The target is a bacterial four helix bundle protein, or possibly one domain of it.

Target sequence: MNLEELEVYQLSMEFGENIWNIVAKWNYFEKDTVGKQLVKSADSIAANLSEGFGRYFYKENRQFCYYSRGSLFEARTWITKAHNRKLINENDFNKFIESLDYIGKKLNNYIKSIGKNQ

Starting minibinder sequence: VSPEERRAGEARLRAFARSMADEYKRLTGRDISALLEEAAARGLGSMFAVLLSYVIGNPVLKEEYRRRMREFRAQ

Here is the predicted structure of the unmutated complex.
Amino acid sequence: MNLEELEVYQLSMEFGENIWNIVAKWNYFEKDTVGKQLVKSADSIAANLSEGFGRYFYKENRQFCYYSRGSLFEARTWITKAHNRKLINENDFNKFIESLDYIGKKLNNYIKSIGKNQ
Amino acid sequence: VSPEERRAGEARLRAFARSMADEYKRLTGRDISALLEEAAARGLGSMFAVLLSYVIGNPVLKEEYRRRMREFRAQ
């Protein structure tokens, strides 16, 4: 297995922490609505990856990578909603979208590497 | 996949994680084996999440993980 596994996991963990830090500044209503969904979807990117790391069989690992990719798209939607509702500024919005695009590319590369030997 | 094949594969993954914890202890002096076993009670995904949190912060351990995982999957 190449380096992509470690890199995509590290990037996903960092993204979740960055989302947490932004949401932590919001008021209760914002946290309890948009924040709850955004934190959950953002953290699920790495959480699904780690579930796959614990699967010996490559088809099971790959399925969790698909769940991770689904969580990535969900997080993108909640970031867009947060931006539209003025909960994050334009600069942070652009940084988050760029991070998700980069993670998505790394995740797709990792998915391609799974199962070469099975 | 038979239940036996599944148990054997999971045992191999757990052994891999334990060997990396031993290497972490050898290089850093820090014993993370109890943390890994506690996480493993929640599943191998949790065990690997804990393991990787210690591995990705150390360039020597990152390279050793790559090398051992490559060998692990070649078997």
């Amino acid at each position: 297995m190449n380096l992509e596994e470690l890199e995509v996991y590290q990037l996903s963990m960092e993204f979740g922490e960055n989302i947490w830090n932004i949401v932590a500044k919001w008021n209760y209503f914002e946290k309890d609505t948009v924040g709850k969904q955004l934190v959950k979807s953002a953290d699920s990117i790495a959480a699904n990856l780690s579930e796959g790391f614990g699967r010996y069989f490559y088809k099971e690992n790959r399925q969790f990578c698909y769940y991770s990719r689904g969580s990535l798209f969900e997080a993108r939607t909640w970031i867009t909603k947060a931006h539209n509702r003025k909960l994050i500024n334009e600069n942070d919005f652009n940084k988050f979208i760029e991070s998700l695009d980069y993670i998505g590319k790394k995740l797709n590369n990792y998915i391609k590497s799974i199962g070469k030997n099975q | 996949v038979s239940p036996e094949e599944r148990r054997a594969g999971e045992a191999r993954l757990r052994a891999f994680a334990r060997s990396m914890a031993d290497e972490y202890k050898r290089l850093t002096g820090r014993d993370i084996s109890a943390l890994l076993e506690e996480a493993a009670a929640r599943g191998l995904g949790s065990m690997f999440a804990v393991l990787l949190s210690y591995v990705i912060g150390n360039p020597v351990l990152k390279e050793e993980y790559r090398r051992r995982m490559r060998e692990f999957r070649a078997q």

All structures and effects described here are predictions from a model, and none has been checked by experiment.

## Mutant 1: Glu10Ile

The starting design is the first template, meaning the best design so far, on which each mutant is built and against which it is judged. Its Glu10, in helix 1, only grazes the target's Tyr56. With Glu10Ile, predicted affinity falls sharply, and the model cannot place the binder reliably. So light a contact explains little, though isoleucine's branched side chain may suit the helix less well than glutamate.

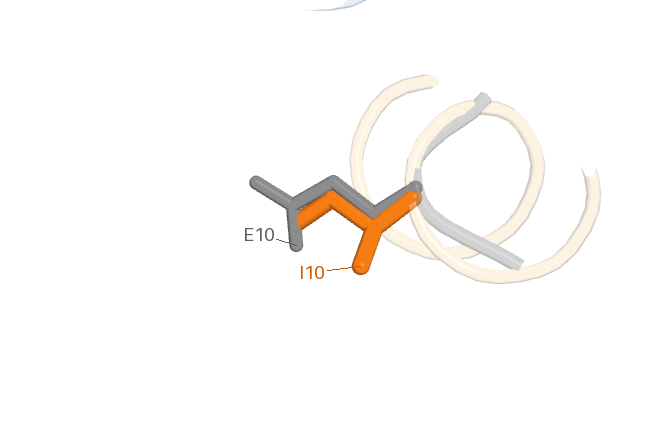
Glu10Ile overlaid on the template's pose, with the old side chain gray, the new one orange and no target residue (blue in other close-ups) near enough to draw. These views use one predicted model apiece and draw its polar contacts as dashes; the text goes by what most predictions agree on, which may be fewer bonds.

## Mutant 2: Gly45Ala

Gly45Ala adds a methyl group in the binder's helix 3, where glycine brushes the target's Ser50, Glu51 and Gly54. The mutant is predicted to bind much more weakly. No dependable complex emerges, which suggests that the two backbones come too close here to admit even a small side chain.

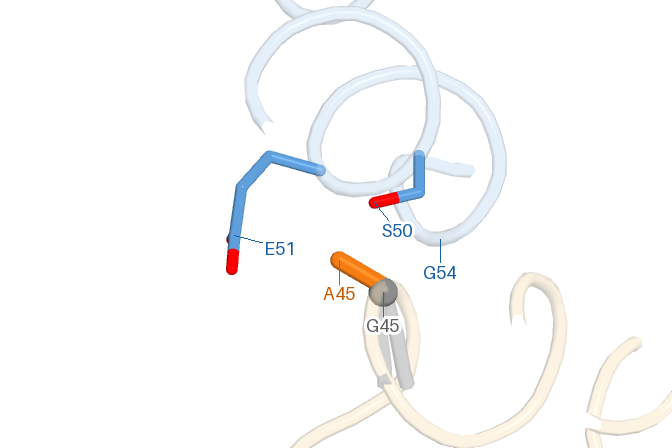
Gly45Ala overlaid on the template's pose, with target Ser50, Glu51 and Gly54.

## Mutant 3: Glu10Leu

Glu10Leu returns to the binder glutamate at the fringe of target Tyr56. Predicted affinity drops steeply, and the binding mode is uncertain. Leucine is comfortable in helices, so isoleucine's shape cannot be the whole story. Both mutations remove a negative charge, which may help the binder's own fold or its approach to the target.

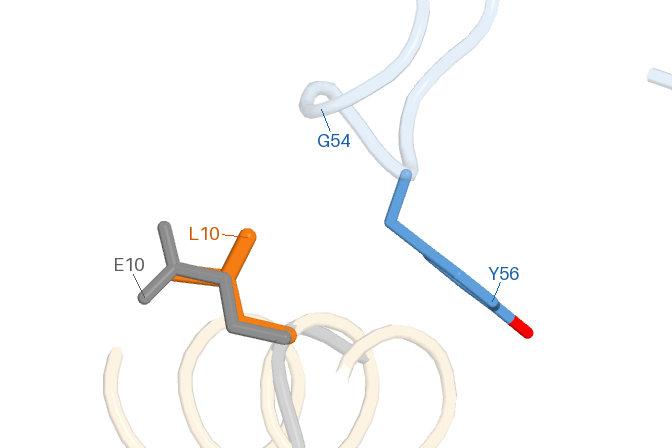
Glu10Leu overlaid on the template's pose, with target Gly54 and Tyr56.

## Mutant 4: Leu44His

The binder's Leu44, in helix 3, rests against target Gly54. Leu44His is predicted to bind far more weakly, with no trustworthy placement on the target. Glycine leaves an open patch of backbone that leucine can cover, and a rigid, polar histidine ring is probably a poor substitute.

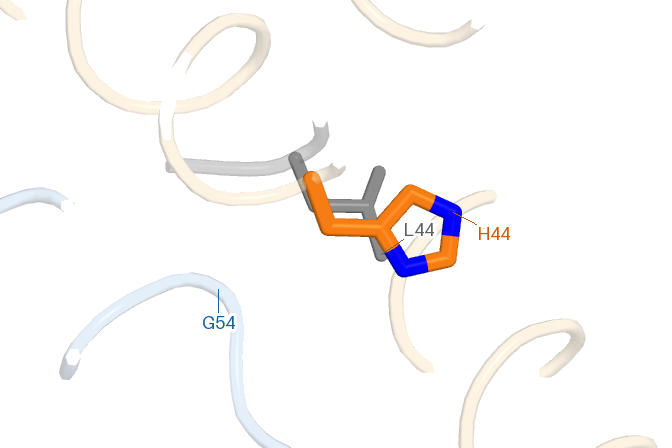
Leu44His beside target Gly54.

## Mutant 5: Leu52Tyr

Leu52Tyr changes a helix 3 residue nestled among the target's Leu6, Tyr9 and Phe53. The result is a large fall in predicted affinity and a complex the model cannot resolve. This hydrophobic site seems sized for leucine, whereas tyrosine needs more room and a partner for its hydroxyl.

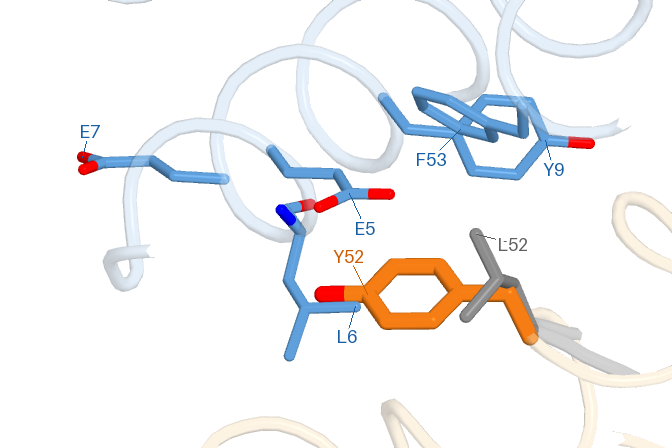
Leu52Tyr overlaid on the template's pose, with target Glu5, Leu6, Glu7, Tyr9 and Phe53.

## Mutant 6: Arg6Leu

In the binder's helix 1, Arg6 lies against target Phe57 and forms a salt bridge with target Glu60. After Arg6Leu, predicted affinity falls a long way, and the docking becomes unreliable. Arginine offers both a hydrocarbon stem for the ring and a charged tip for the acid. Leucine could at best replace the stem.

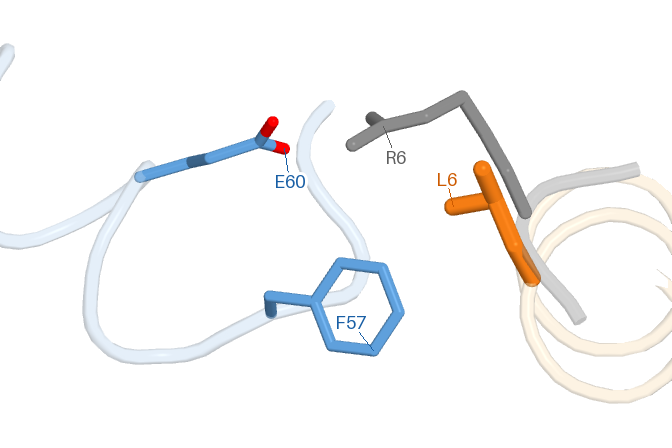
Arg6Leu with target Phe57 and Glu60.

## Mutant 7: Ala49Met

Ala49Met lengthens a side chain in the binder's helix 3 that makes only glancing contact with target Tyr9 and Ser50. This mutant is predicted to bind more weakly, and its position on the target is in doubt. The light contact may reflect a narrow gap between helices, too tight even for flexible methionine.

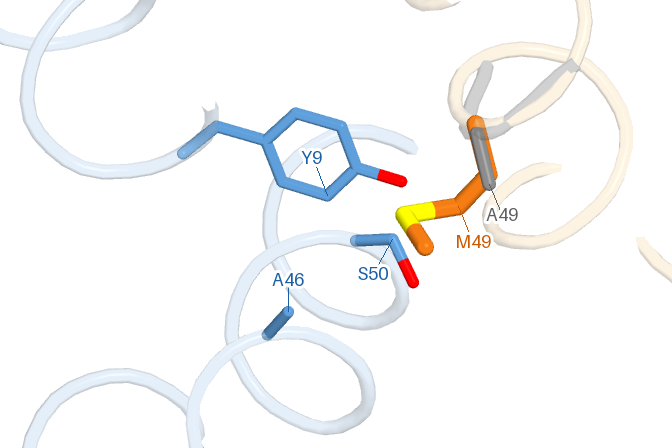
Ala49Met overlaid on the template's pose, with target Tyr9, Ala46 and Ser50.

## Mutant 8: Ile56Lys

The binder's Ile56, further along helix 3, leans on target Leu6 and Gln10. Ile56Lys lowers predicted affinity greatly and leaves no convincing bound arrangement. A likely cause is that lysine brings a charge to a largely nonpolar contact, where shedding water is costly.

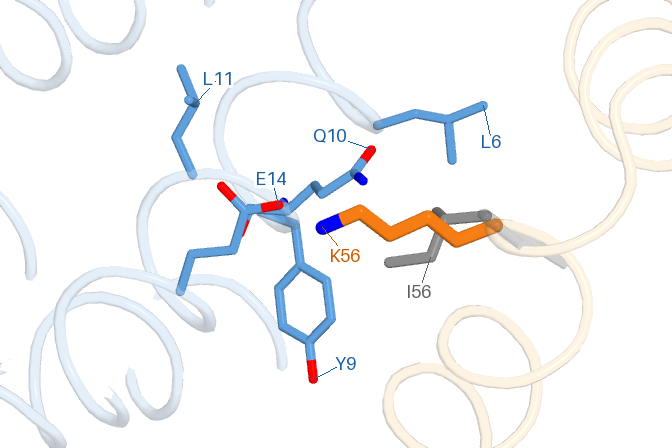
Ile56Lys overlaid on the template's pose, with target Leu6, Tyr9, Gln10, Leu11 and Glu14.

## Mutant 9: Ala49Trp

Ala49Trp puts the largest side chain in place of the binder alanine that skims target Tyr9 and Ser50. Much weaker binding is predicted, again without a settled complex. Tryptophan fares worse than methionine did, as would be expected if space is the limit.

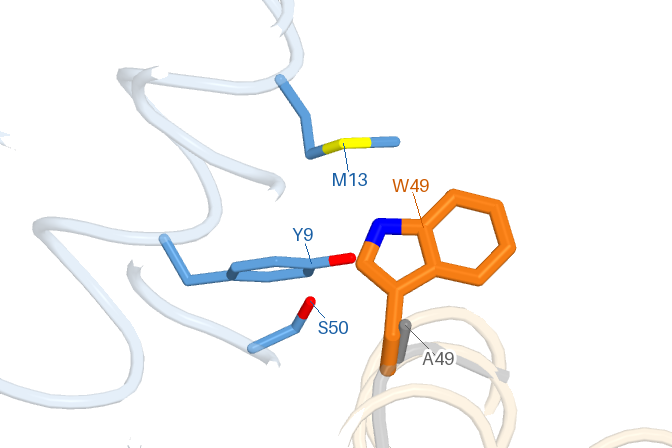
Ala49Trp overlaid on the template's pose, with target Tyr9, Met13 and Ser50.

## Mutant 10: Tyr65Arg

Tyr65, in the binder's helix 4, hydrogen bonds to target Glu5 and sits against target Leu6. With Tyr65Arg, predicted affinity falls heavily, and the model finds no clear way to dock the binder. Arginine could in principle pair with the glutamate, but that apparently does not replace a broad aromatic surface against the leucine.

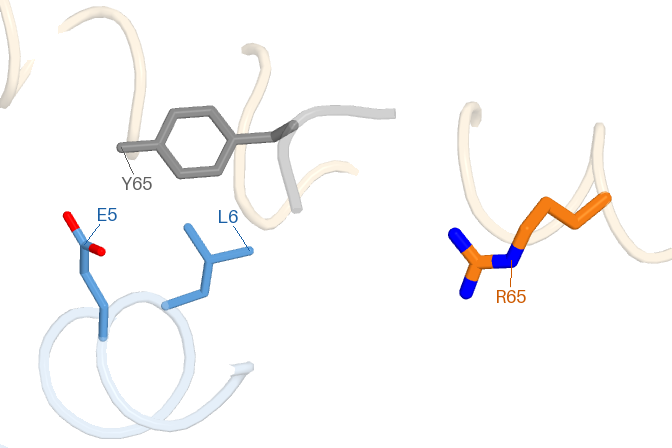
Tyr65Arg overlaid on the template's pose, with target Glu5 and Leu6.

## Mutant 11: Ile56Leu

Ile56Leu swaps the binder isoleucine touching target Leu6 and Gln10 for its isomer. The mutant is predicted to bind more tightly and becomes the template. Leu56 keeps both contacts and also reaches target Tyr9. Moving the branch one carbon away from the backbone seems to fill this site better while staying nonpolar, and leucine also favors a helix more than isoleucine does.

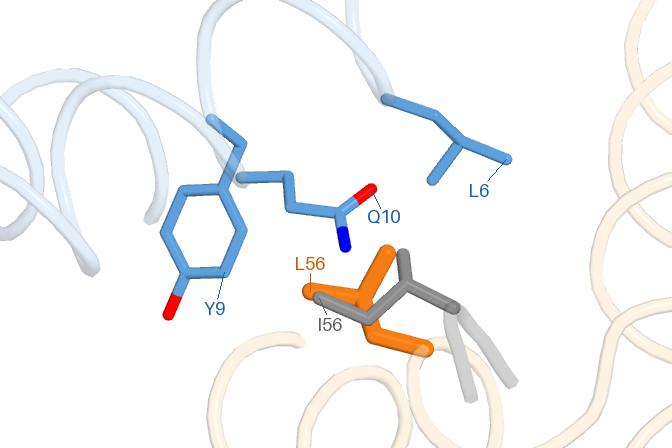
Ile56Leu with target Leu6, Tyr9 and Gln10.

## Mutant 12: Arg12Lys

In helix 1, the binder's Arg12 both lies along target Tyr56 and hydrogen bonds to it. Predicted affinity rises with Arg12Lys, which joins Leu56 in the template. Lysine stays against the tyrosine, though this model shows no hydrogen bond. The contacts do not explain the gain, but lysine does preserve a long stem and a positive tip in a slimmer form.

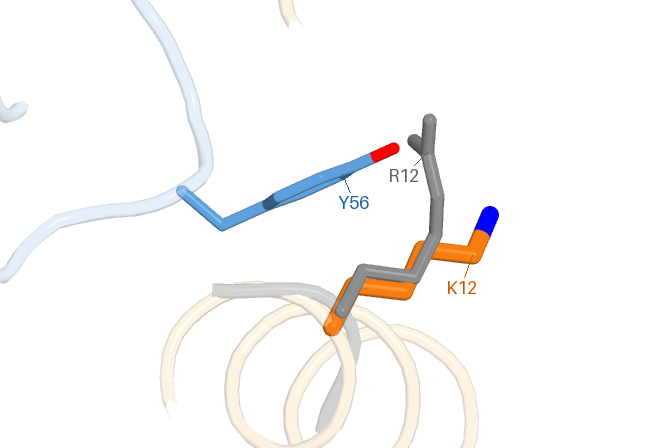
Arg12Lys beside target Tyr56.

## Mutant 13: Arg73Tyr

Arg73Tyr replaces a residue near the end of the binder's helix 4 that forms a salt bridge with target Glu5. This design is predicted to bind far more weakly, and its orientation on the target is unclear. Neutral tyrosine cannot maintain the charge pair, which probably helps hold this end of the helix in place.

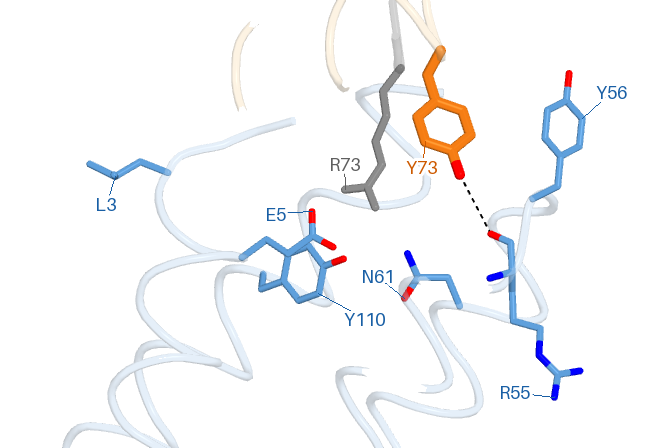
Arg73Tyr with target Leu3, Glu5, Arg55, Tyr56, Asn61 and Tyr110.

## Mutant 14: Arg66Ala

The binder's Arg66, also in helix 4, touches target Leu6 in the current template. Arg66Ala produces a large rise in predicted affinity and is carried forward alongside Lys12 and Leu56. The alanine contacts target Leu3 instead. Arginine had no salt bridge to the target here, so removing its bulk and charge may let the helix settle against these hydrophobic residues.

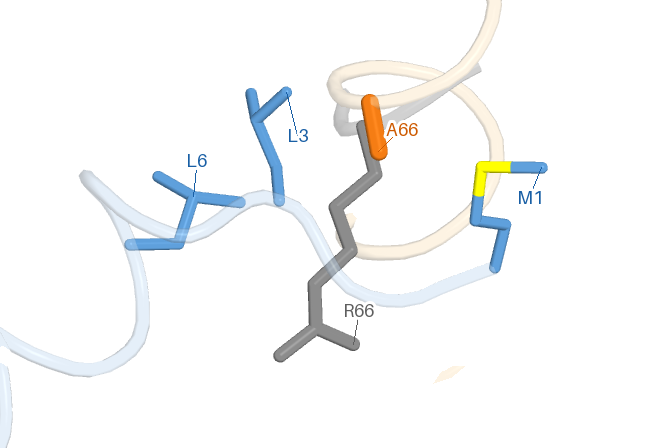
Arg66Ala with target Met1, Leu3 and Leu6.

## Mutant 15: Met69Gln

Met69Gln alters the next turn of the binder's helix 4, where methionine presses against target Leu3. Predicted affinity falls markedly. Glutamine trades that contact for one with target Asn2 and a hydrogen bond to target Glu5, while the backbone hydrogen bond between binder Arg73 and target Tyr58 disappears. The new polar contact seems poor compensation for the lost hydrophobic packing and the disturbance nearby.

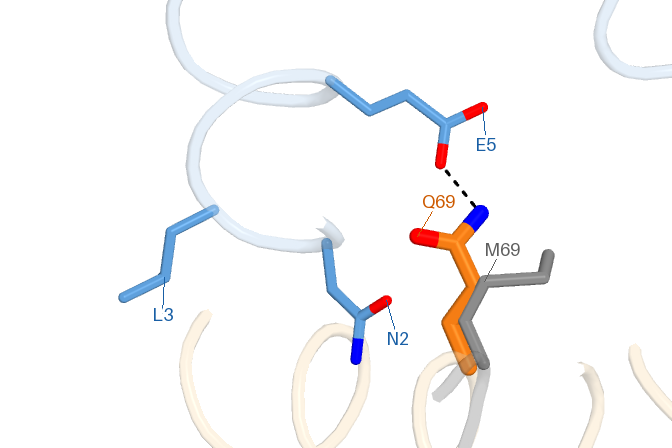
Met69Gln with target Asn2, Leu3 and Glu5.

## Mutant 16: Lys12Leu

In the current template's model, binder Lys12 hydrogen bonds to target Tyr56 as well as lying against it. Lys12Leu is predicted to bind much more weakly. Leucine still touches the tyrosine but cannot make the hydrogen bond, the binder shifts, and its Arg73 loses the salt bridge to target Glu5. Since both arginine and lysine are accepted, the position appears to need a long side chain with a polar, positive end.

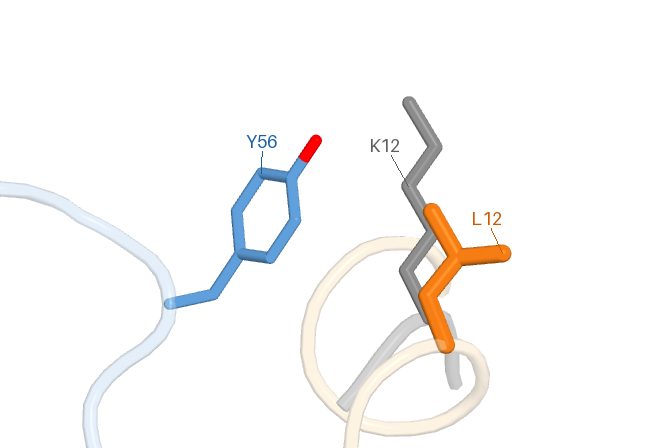
Lys12Leu beside target Tyr56.

## Mutant 17: Val1Phe

Val1, in the loop that begins the binder, contacts target Phe57. Val1Phe brings a steep decline in predicted affinity. The new ring still touches Phe57, so the contacts leave the loss unexplained. Placing one aromatic ring next to another is no guarantee of a better fit.

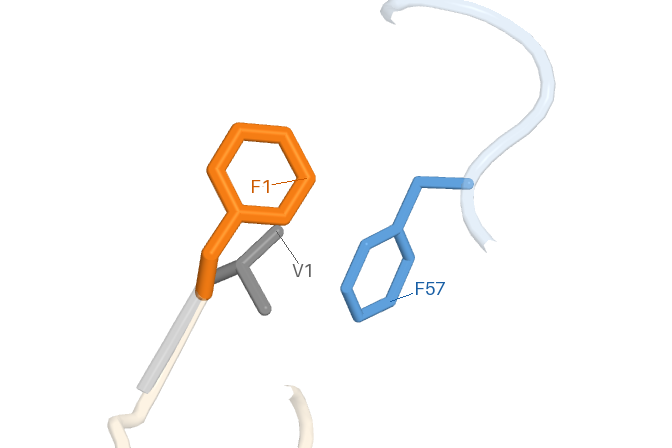
Val1Phe beside target Phe57.

## Mutant 18: Leu56Val

Leu56Val shortens the binder side chain that meets target Leu6, Tyr9 and Gln10. The mutant is predicted to bind far more weakly. Valine loses Tyr9 and only just reaches the other two. Together with isoleucine and lysine, this suggests that the site needs both nonpolar character and enough reach, a combination leucine supplies best among those tried.

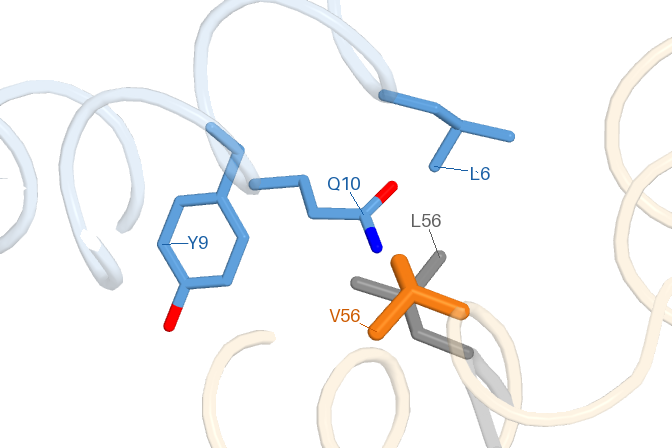
Leu56Val with target Leu6, Tyr9 and Gln10.

## Mutant 19: Phe48Ser

The binder's Phe48, in helix 3, sits against target Phe53. With Phe48Ser, predicted affinity falls substantially. Serine remains in contact with Phe53 but offers far less hydrophobic surface, the likely source of the loss. Helix 4 adjusts too: binder Lys62 gives up its hydrogen bond to target Gln10 and touches target Leu6, while binder Tyr65 gains a hydrogen bond to target Glu5.

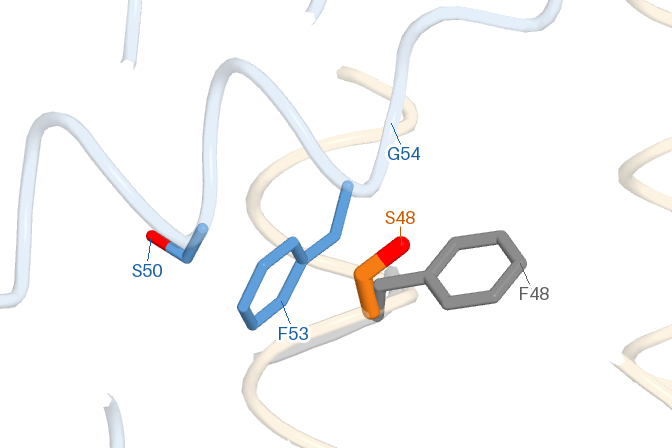
Phe48Ser with target Ser50, Phe53 and Gly54.

## The resulting design

The best design combines Arg12Lys, Ile56Leu and Arg66Ala. It is predicted to bind much more tightly than the starting design, and its interface is modelled with confidence.

Final sequence: VSPEERRAGEAKLRAFARSMADEYKRLTGRDISALLEEAAARGLGSMFAVLLSYVLGNPVLKEEYARRMREFRAQ

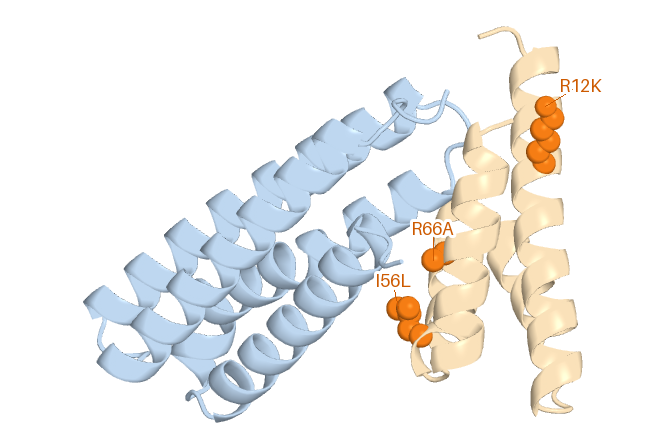
The whole final complex, with the target pale blue, the binder pale orange and the side chains that differ from the start as orange spheres.

## What this target wants

The predictions favor a closely fitted hydrophobic center on the binder's helix 3. Leucines at 52 and 56 cover the target's Leu6 and Tyr9, binder Phe48 meets target Phe53, and binder Leu44 covers target Gly54. Between these, binder positions 45 and 49 do best as glycine and alanine. On helix 4, the preference is for Tyr65, a small Ala66 and a nonpolar Met69 around the target's Leu3, with Tyr65 also touching target Leu6.

Around that center, the models favor long, positive side chains with specific partners: binder Arg6 with target Glu60, binder Lys12 with target Tyr56, and binder Arg73 with target Glu5. The binder's Val1 and Glu10 are also best kept, for less clear reasons. Its Leu13 and Phe72 touch target Tyr56, and its Lys62 hydrogen bonds to target Gln10, but these positions were not varied.

The predictions argue against adding bulk where the helices run close, putting polar or charged groups into the hydrophobic contacts, shrinking the side chains at 48 and 56, and exchanging the paired positive residues for neutral, hydrophobic ones.